Scientist: An exposed phenylalanine at the end of a helix marks this site on the endoribonuclease YbeY from Clostridia. The target sequence is: MRIRGARALRDREAERLIRRAAHAALTALALPYEAVVEITLVDDEEIQKANARFRGKDKPTDVLSFPMLQFYRGGYDGDLQRELDCEEGLLPLGDMLINVDRARAQGRELGHGFARECAYLTVHSVLHLAGYDHEDEGEEKRAMREKEEEVLGALGLPRA

The starting minibinder, 64 residues long, is: VDWKHLTDDQMVVQRALKRRIKRARRRFRRDRGGLDAYLDALAAFYAFADAAGVDPGDPPNLNK

Predicted complex (target, then binder):
Amino acid sequence: MRIRGARALRDREAERLIRRAAHAALTALALPYEAVVEITLVDDEEIQKANARFRGKDKPTDVLSFPMLQFYRGGYDGDLQRELDCEEGLLPLGDMLINVDRARAQGRELGHGFARECAYLTVHSVLHLAGYDHEDEGEEKRAMREKEEEVLGALGLPRA
Amino acid sequence: VDWKHLTDDQMVVQRALKRRIKRARRRFRRDRGGLDAYLDALAAFYAFADAAGVDPGDPPNLNK
């Protein structure tokens, strides 16, 4: 499993937790090939531009995910071997943008700090790249929440 | 529909769009001067998916 990005924040705790969070989430998906996720840390202005472009909402948000593959709740209907990158043989799940300004504010508001907030957003986004969805009130939201708690529990980062 | 229904010609285009994303992402991470190029590369990829009949849902479909 490969985690690329988490560009220098000069915060070793946050970088370590983001990598651990992504690794734990990818491990919990039990994919048959080595996967890669692309993590880029952005600010309010940068993510607002992306949010306007892709969701038609000209305002900041906490994270944006850009799936490269059409998973449904960790499953893929098709031949994953065909989706491997021909140069590296990795399964490219997609990109995520994490808003560090919102992570700092939320970490303060929730009392658990910036690094843990980044880790929570990372797990959340990896599950979104794998086709989990929480916008539906029913079973899909429960399934994502349960998977998210499994991963956070394995990290030793249960929600308060 | 999903990626498994792409023709050979569509697969060539898909790979080129993925490479464009890769280059633009690297530039943006390095110096921040390439945000628009990075978003354009992502947008082109999703526009291609839509035109090819692949339904990814909302392109950034998993945030609050």
């Amino acid at each position: 499993m490969r985690i690329r990005g988490a560009r220098a924040l000069r915060d070793r705790e946050a970088e370590r937790l983001i990598r651990r969070a992504a690794h734990a989430a990818l491990t919990a998906l039990a994919l048959p090939y080595e996967a890669v996720v692309e993590i880029t840390l952005v600010d309010d202005e940068e993510i607002q531009k992306a949010n306007a472009r892709f969701r038609g909402k000209d305002k900041p948000t906490d994270v944006l995910s850009f799936p490269m593959l059409q998973f449904y709740r960790g499953g893929y209907d098709g031949d994953l071997q065909r989706e491997l990158d021909c140069e590296e043989g990795l399964l490219p799940l997609g990109d995520m943008l994490i808003n560090v300004d919102r992570a700092r504010a939320q970490g303060r508001e929730l009392g658990h700090g910036f690094a843990r907030e980044c880790a929570y957003l990372t797990v959340h986004s990896v599950l979104h790249l794998a086709g989990y969805d929480h916008e539906d009130e029913g079973e899909e939201k429960r399934a994502m929440r349960e998977k998210e708690e499994e991963v956070l529990g394995a990290l030793g980062l249960p929600r308060a | 529909v999903d990626w498994k229904h792409l023709t050979d010609d569509q697969m060539v285009v898909q790979r080129a769009l993925k490479r464009r994303i890769k280059r633009a992402r690297r530039r943006f991470r390095r110096d921040r001067g390439g945000l628009d190029a990075y978003l354009d590369a992502l947008a082109a990829f999703y526009a291609f998916a839509d035109a090819a009949g692949v339904d990814p849902g909302d392109p950034p479909n998993l945030n609050k």

What are the comparisons based on?

Colleague: Every structure and effect here comes from a computed model of the interface, not from measurement. Each mutant is compared with the current lead, initially the starting design.

Scientist: What do Arg25Asp and Phe28Met do in the binder's first helix?

Colleague: They are predicted to diminish binding. Arg25 forms salt bridges with the target's Glu38 and Asp95, whereas Asp25 pairs with Arg4 but sits near the like-charged Glu38. Phe28 covers the target's Thr40, Val42 and Glu46, and methionine keeps only Thr40. Repulsion or thinner packing could be responsible.

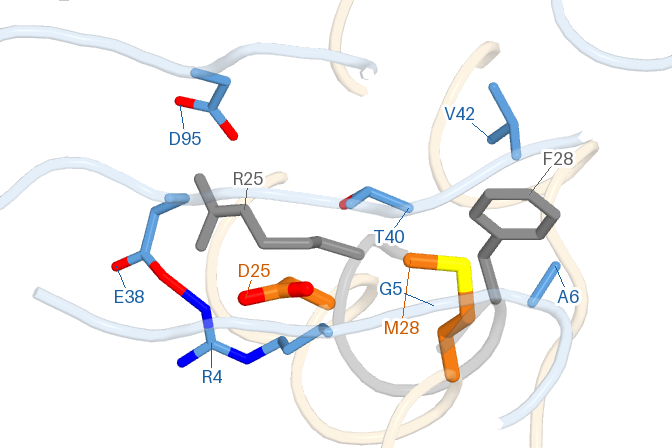
Arg25Asp and Phe28Met near the target's Arg4, Glu38, Thr40 and Asp95, with old side chains gray, new ones orange and target residues blue. Only one of the repeated predictions is pictured each time, with dashes for its possible hydrogen bonds; the discussion ignores those that don't recur across predictions.

Scientist: And Gly34Ala with Tyr46Arg?

Colleague: The calculation favors this mutant, which becomes the current lead. Loop position 34 makes no lasting contact either way. In the second helix, Tyr46 lies against the target's Phe66 and Pro67 and hydrogen-bonds to their backbone. Arginine instead lies against Phe66 and that exposed phenylalanine, Phe54. Aromatic rings can suit its flat, charged tip, though alanine might also help by stiffening the loop.

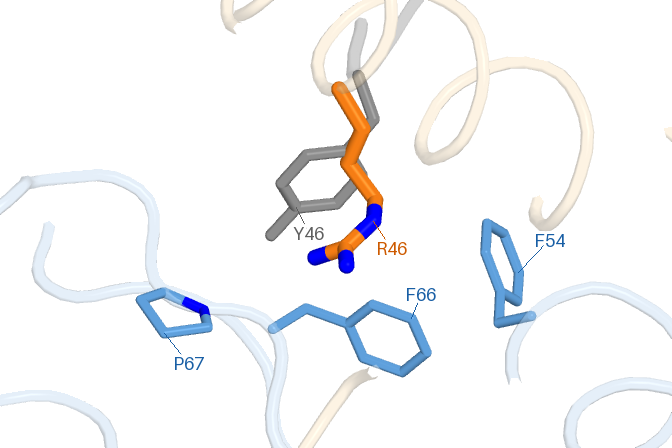
Tyr46Arg beside the target's Phe54, Phe66 and Pro67.

Scientist: What about Arg29Glu and Val54Thr?

Colleague: Predicted binding is about the same, so the lead stays. Glu29 gives up arginine's salt bridge to the target's Glu38 and hydrogen bonds to Ile39 and Thr40, while Thr54 only grazes Gln70, where valine packs. The binder's Trp3 gains packing, which may compensate.

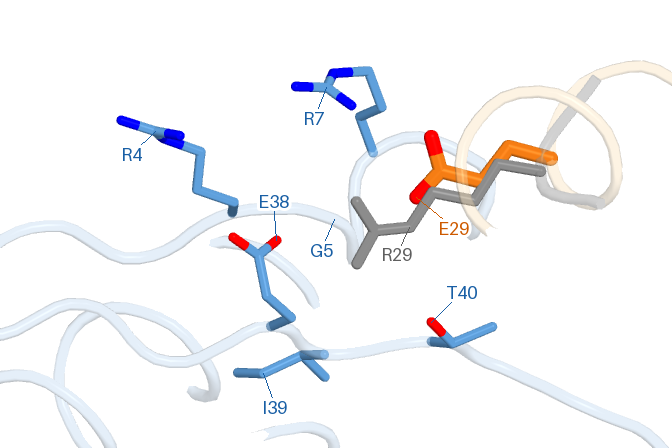
Arg29Glu near the target's Glu38, Ile39 and Thr40.

Scientist: How do Asp36Arg and Pro59Asn fare?

Colleague: The calculation is indifferent. Asp36 bridges to the target's Lys49, and Pro59 rests on Phe54 and Phe66. Neither replacement holds a contact, but the binder shifts and forms others, perhaps offsetting this.

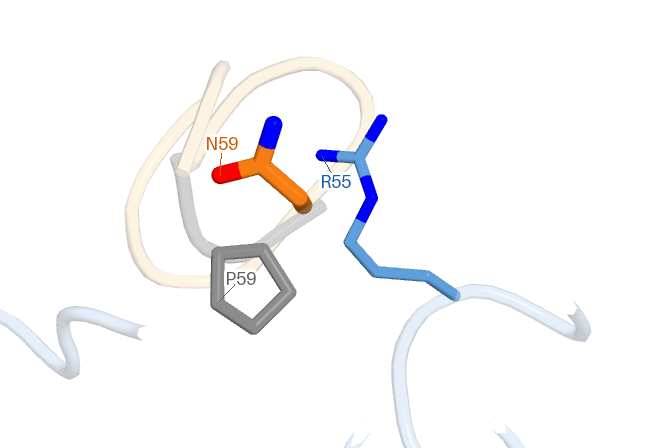
Pro59Asn near the target's Arg55, with the old binder laid onto the new pose.

Scientist: And Ala49Met with Pro60Tyr?

Colleague: A predicted gain, and both are carried forward. Met49 just brushes the target's Met68, where alanine has no contact. In the binder's tail, Pro60 packs against the target's Ser65 and His128. Tyrosine keeps the backbone hydrogen bond to Ser65, packs against His124 and His128, and hydrogen-bonds to His124. The longer reach may help, but neither change is isolated.

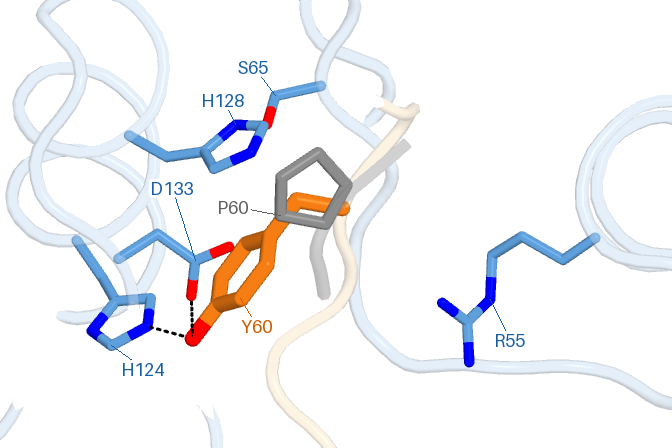
Pro60Tyr among the target's Ser65, His124 and His128.

Scientist: What happens with Asp58Lys and Tyr60Lys?

Colleague: Predicted binding holds level, leaving the lead in place. Position 58 loses its backbone hydrogen bond to the target's His128. Lys60 trades tyrosine's His124 contacts for salt bridges with the target's Asp133 and Glu135, apparently an even exchange overall.

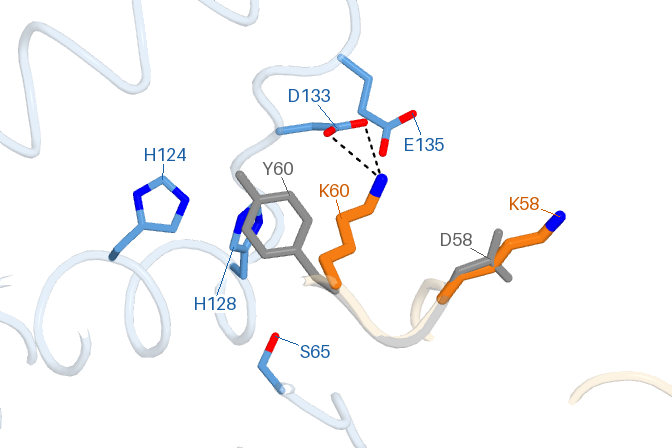
Asp58Lys and Tyr60Lys near the target's His128, Asp133 and Glu135.

Scientist: What of Val1Leu and Leu35Asp?

Colleague: They are disfavored by the calculation. Either residue at position 1 touches the target's Tyr72. Leu35, in the second helix, packs against the target's Glu46 and Lys49, and aspartate loses both. That is the likelier cause, since charged side chains have hydrocarbon stems that suit a nonpolar partner.

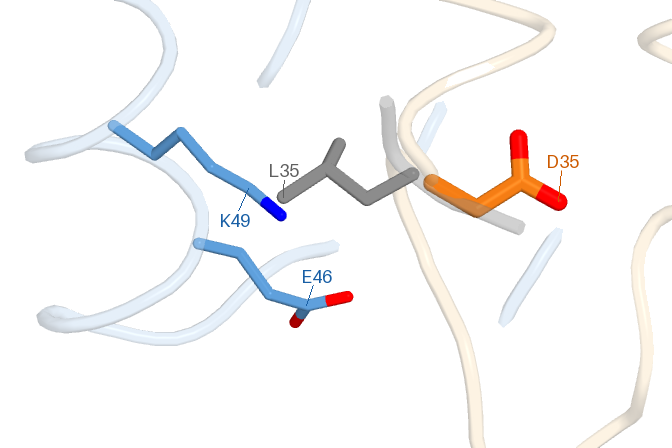
Leu35Asp beside the target's Glu46 and Lys49.

Scientist: And Arg25Ile with Tyr60Arg?

Colleague: There is no clear predicted effect. Ile25 exchanges the salt bridges to the target's Glu38 and Asp95 for packing on Thr40. Arg60, like lysine, leaves His124 for the target's Asp133 and Glu135. Position 25 apparently needn't be positive, although the changes could cancel.

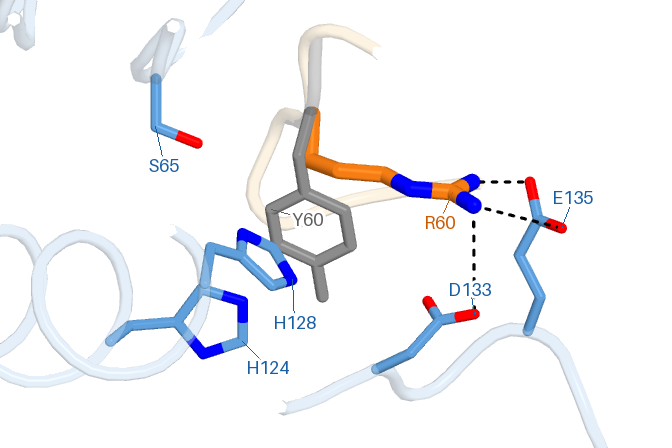
Tyr60Arg near the target's His124, Asp133 and Glu135.

Scientist: How about Leu62Phe and Lys64His?

Colleague: The prediction hardly moves. Leu62 packs against the target's Leu121 and His124, and phenylalanine against its Asp62 and His124, with the same backbone hydrogen bond. Neither residue at binder position 64 makes a stable contact.

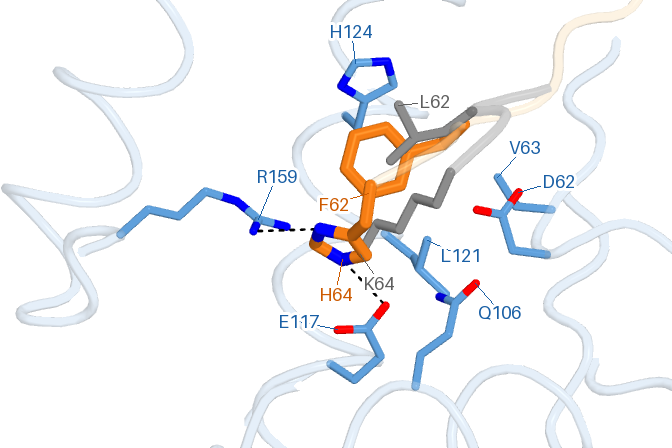
Leu62Phe and Lys64His near the target's Asp62, Leu121 and His124.

Scientist: And Asp58Gly with Lys64Leu?

Colleague: This is neutral in the calculation. Gly58 drops the backbone hydrogen bond to the target's His128, and the previously free position 64 only skims His134. Neither original side chain seems essential.

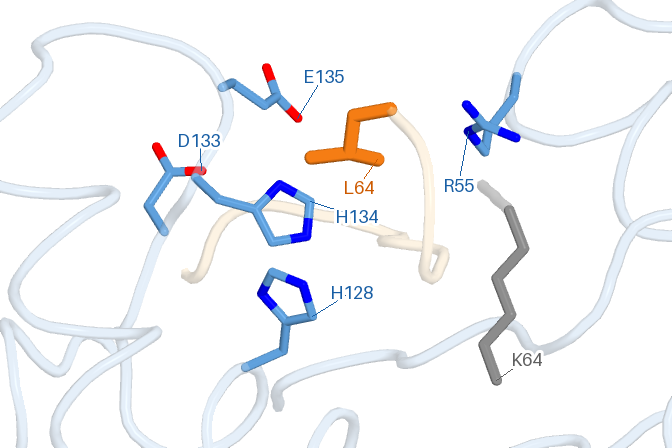
Lys64Leu near the target's His134, with the old binder laid onto the new pose.

Scientist: What do Tyr60Leu and Leu62Ile do?

Colleague: Predicted binding stays comparable. Leu60 loses tyrosine's hydrogen bond to the target's His124 but packs against His128 and Glu135. Ile62 keeps leucine's contacts and adds packing on the target's Asp62 and Val63. Position 60 seems to need neither a ring nor a charge.

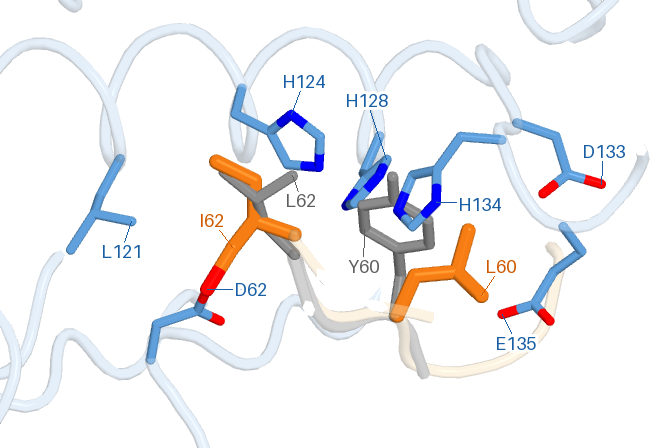
Tyr60Leu and Leu62Ile near the target's Asp62, His124, His128 and Glu135.

Scientist: And Asn61His with Leu62His?

Colleague: The calculation sees little difference, so the Met49 and Tyr60 design remains the lead. His61 keeps asparagine's hydrogen bond to the target's Arg55 and packs there, but loses the one to Thr61. His62 retains leucine's contacts and adds a hydrogen bond to the target's Asp62, without evident reward.

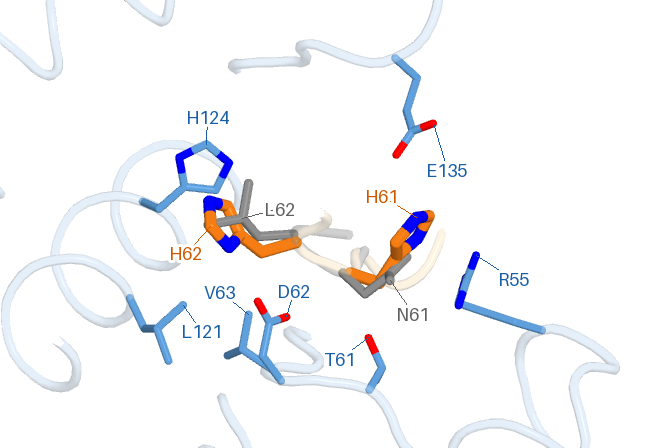
Asn61His and Leu62His near the target's Arg55, Thr61, Asp62 and His124.

Scientist: What about Pro56Asp and Asn63Leu?

Colleague: That is a predicted loss. Pro56 nestles against the target's Pro67, Met68 and Leu69, and aspartate leaves this nonpolar loop. Leu63 packs on the target's Asp62, which asparagine scarcely reaches. The binder's Pro59 also loses both target phenylalanines, so disrupted packing is a plausible cause.

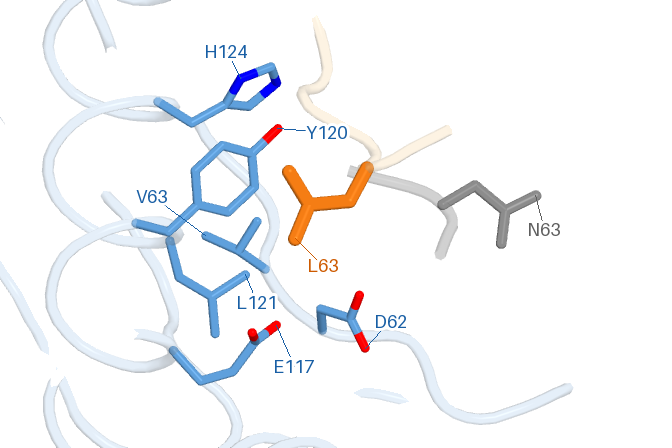
Asn63Leu beside the target's Asp62.

Scientist: And Pro56Leu with Leu62Pro?

Colleague: These are predicted to boost binding and enter the current lead. Leu56 stays on the same target loop, moving to Leu69 and Gln70. Pro62 abandons leucine's contacts for a backbone hydrogen bond to the target's His134. The tail rearranges, with the binder's Asp58 bridging to the target's Arg55 and Tyr60 releasing Ser65 and His124. Leucine's packing or proline's rigidity could explain the gain.

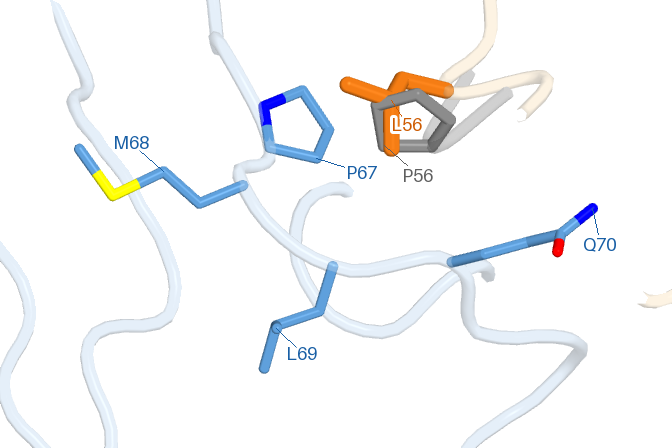
Pro56Leu along the target's Pro67, Met68, Leu69 and Gln70.

Scientist: How do Met11Glu and Arg46Ile compare?

Colleague: The calculation disfavors them. Glu11, in the first helix, replaces methionine's packing on the target's Arg82 with a salt bridge, but neighboring hydrogen bonds to Arg82 and Glu83 disappear. Ile46 touches the same phenylalanines as arginine, without its charge. Either change might account for the loss.

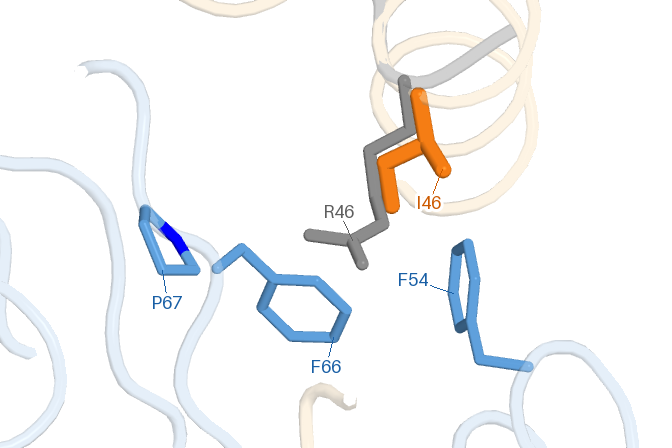
Arg46Ile beside the target's Phe54, Phe66 and Pro67.

Scientist: And Arg15Ala with Leu35Ile?

Colleague: Predicted binding is essentially unchanged. Ala15 loses arginine's hydrogen bond to the target's Arg82 backbone. Ile35 preserves leucine's packing against the target's Glu46 and Lys49, consistent with a nonpolar preference there.

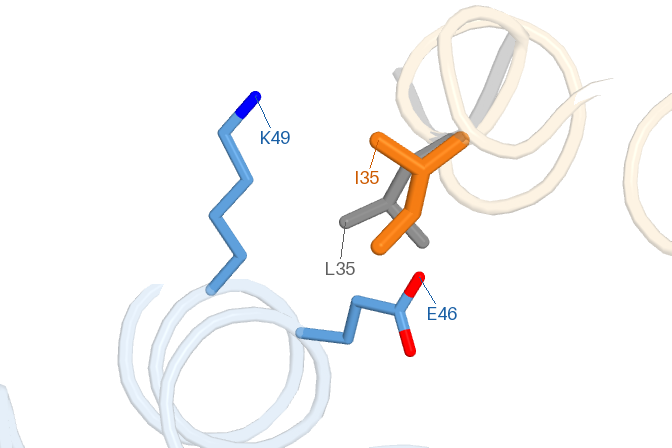
Leu35Ile beside the target's Glu46 and Lys49.

Scientist: Which design is best overall?

Colleague: The one with Gly34Ala, Tyr46Arg, Ala49Met, Pro56Leu, Pro60Tyr and Leu62Pro. The calculation favors it over the start by a large margin and models its interface confidently. Its sequence is: VDWKHLTDDQMVVQRALKRRIKRARRRFRRDRGALDAYLDALAAFRAFMDAAGVDLGDPYNPNK

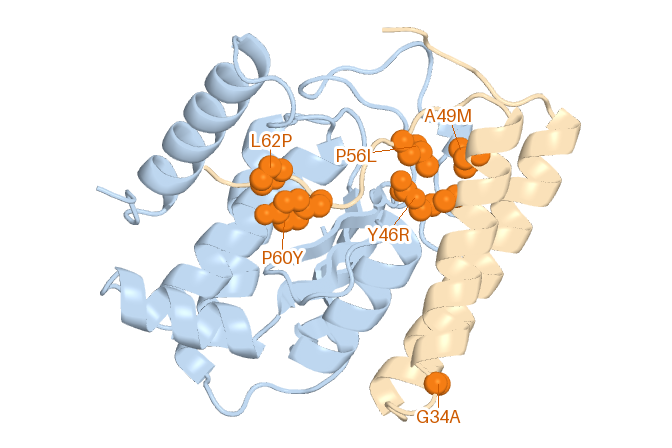
The final complex, with the target pale blue, the binder pale orange and side chains that differ from the start as orange spheres.

Scientist: So what does this target want from a binder?

Colleague: The predictions favor covering the target's Phe54 and Phe66, here with the binder's Leu39, Leu42, Ala43 and Arg46, although only position 46 is varied. They favor nonpolar side chains at binder position 35, against the target's Glu46 and Lys49, and at 56, against the loop around Leu69. Phe28 and Met11 belong to the favored first helix. In the tail, position 60 accepts varied large side chains, and proline at 62 accompanies a gain.

Every disfavored mutant introduces an acid, at binder position 11, 25, 35 or 56, so those are the changes to avoid, even when they make a salt bridge. Since changes always come in pairs, each single-position preference remains an inference.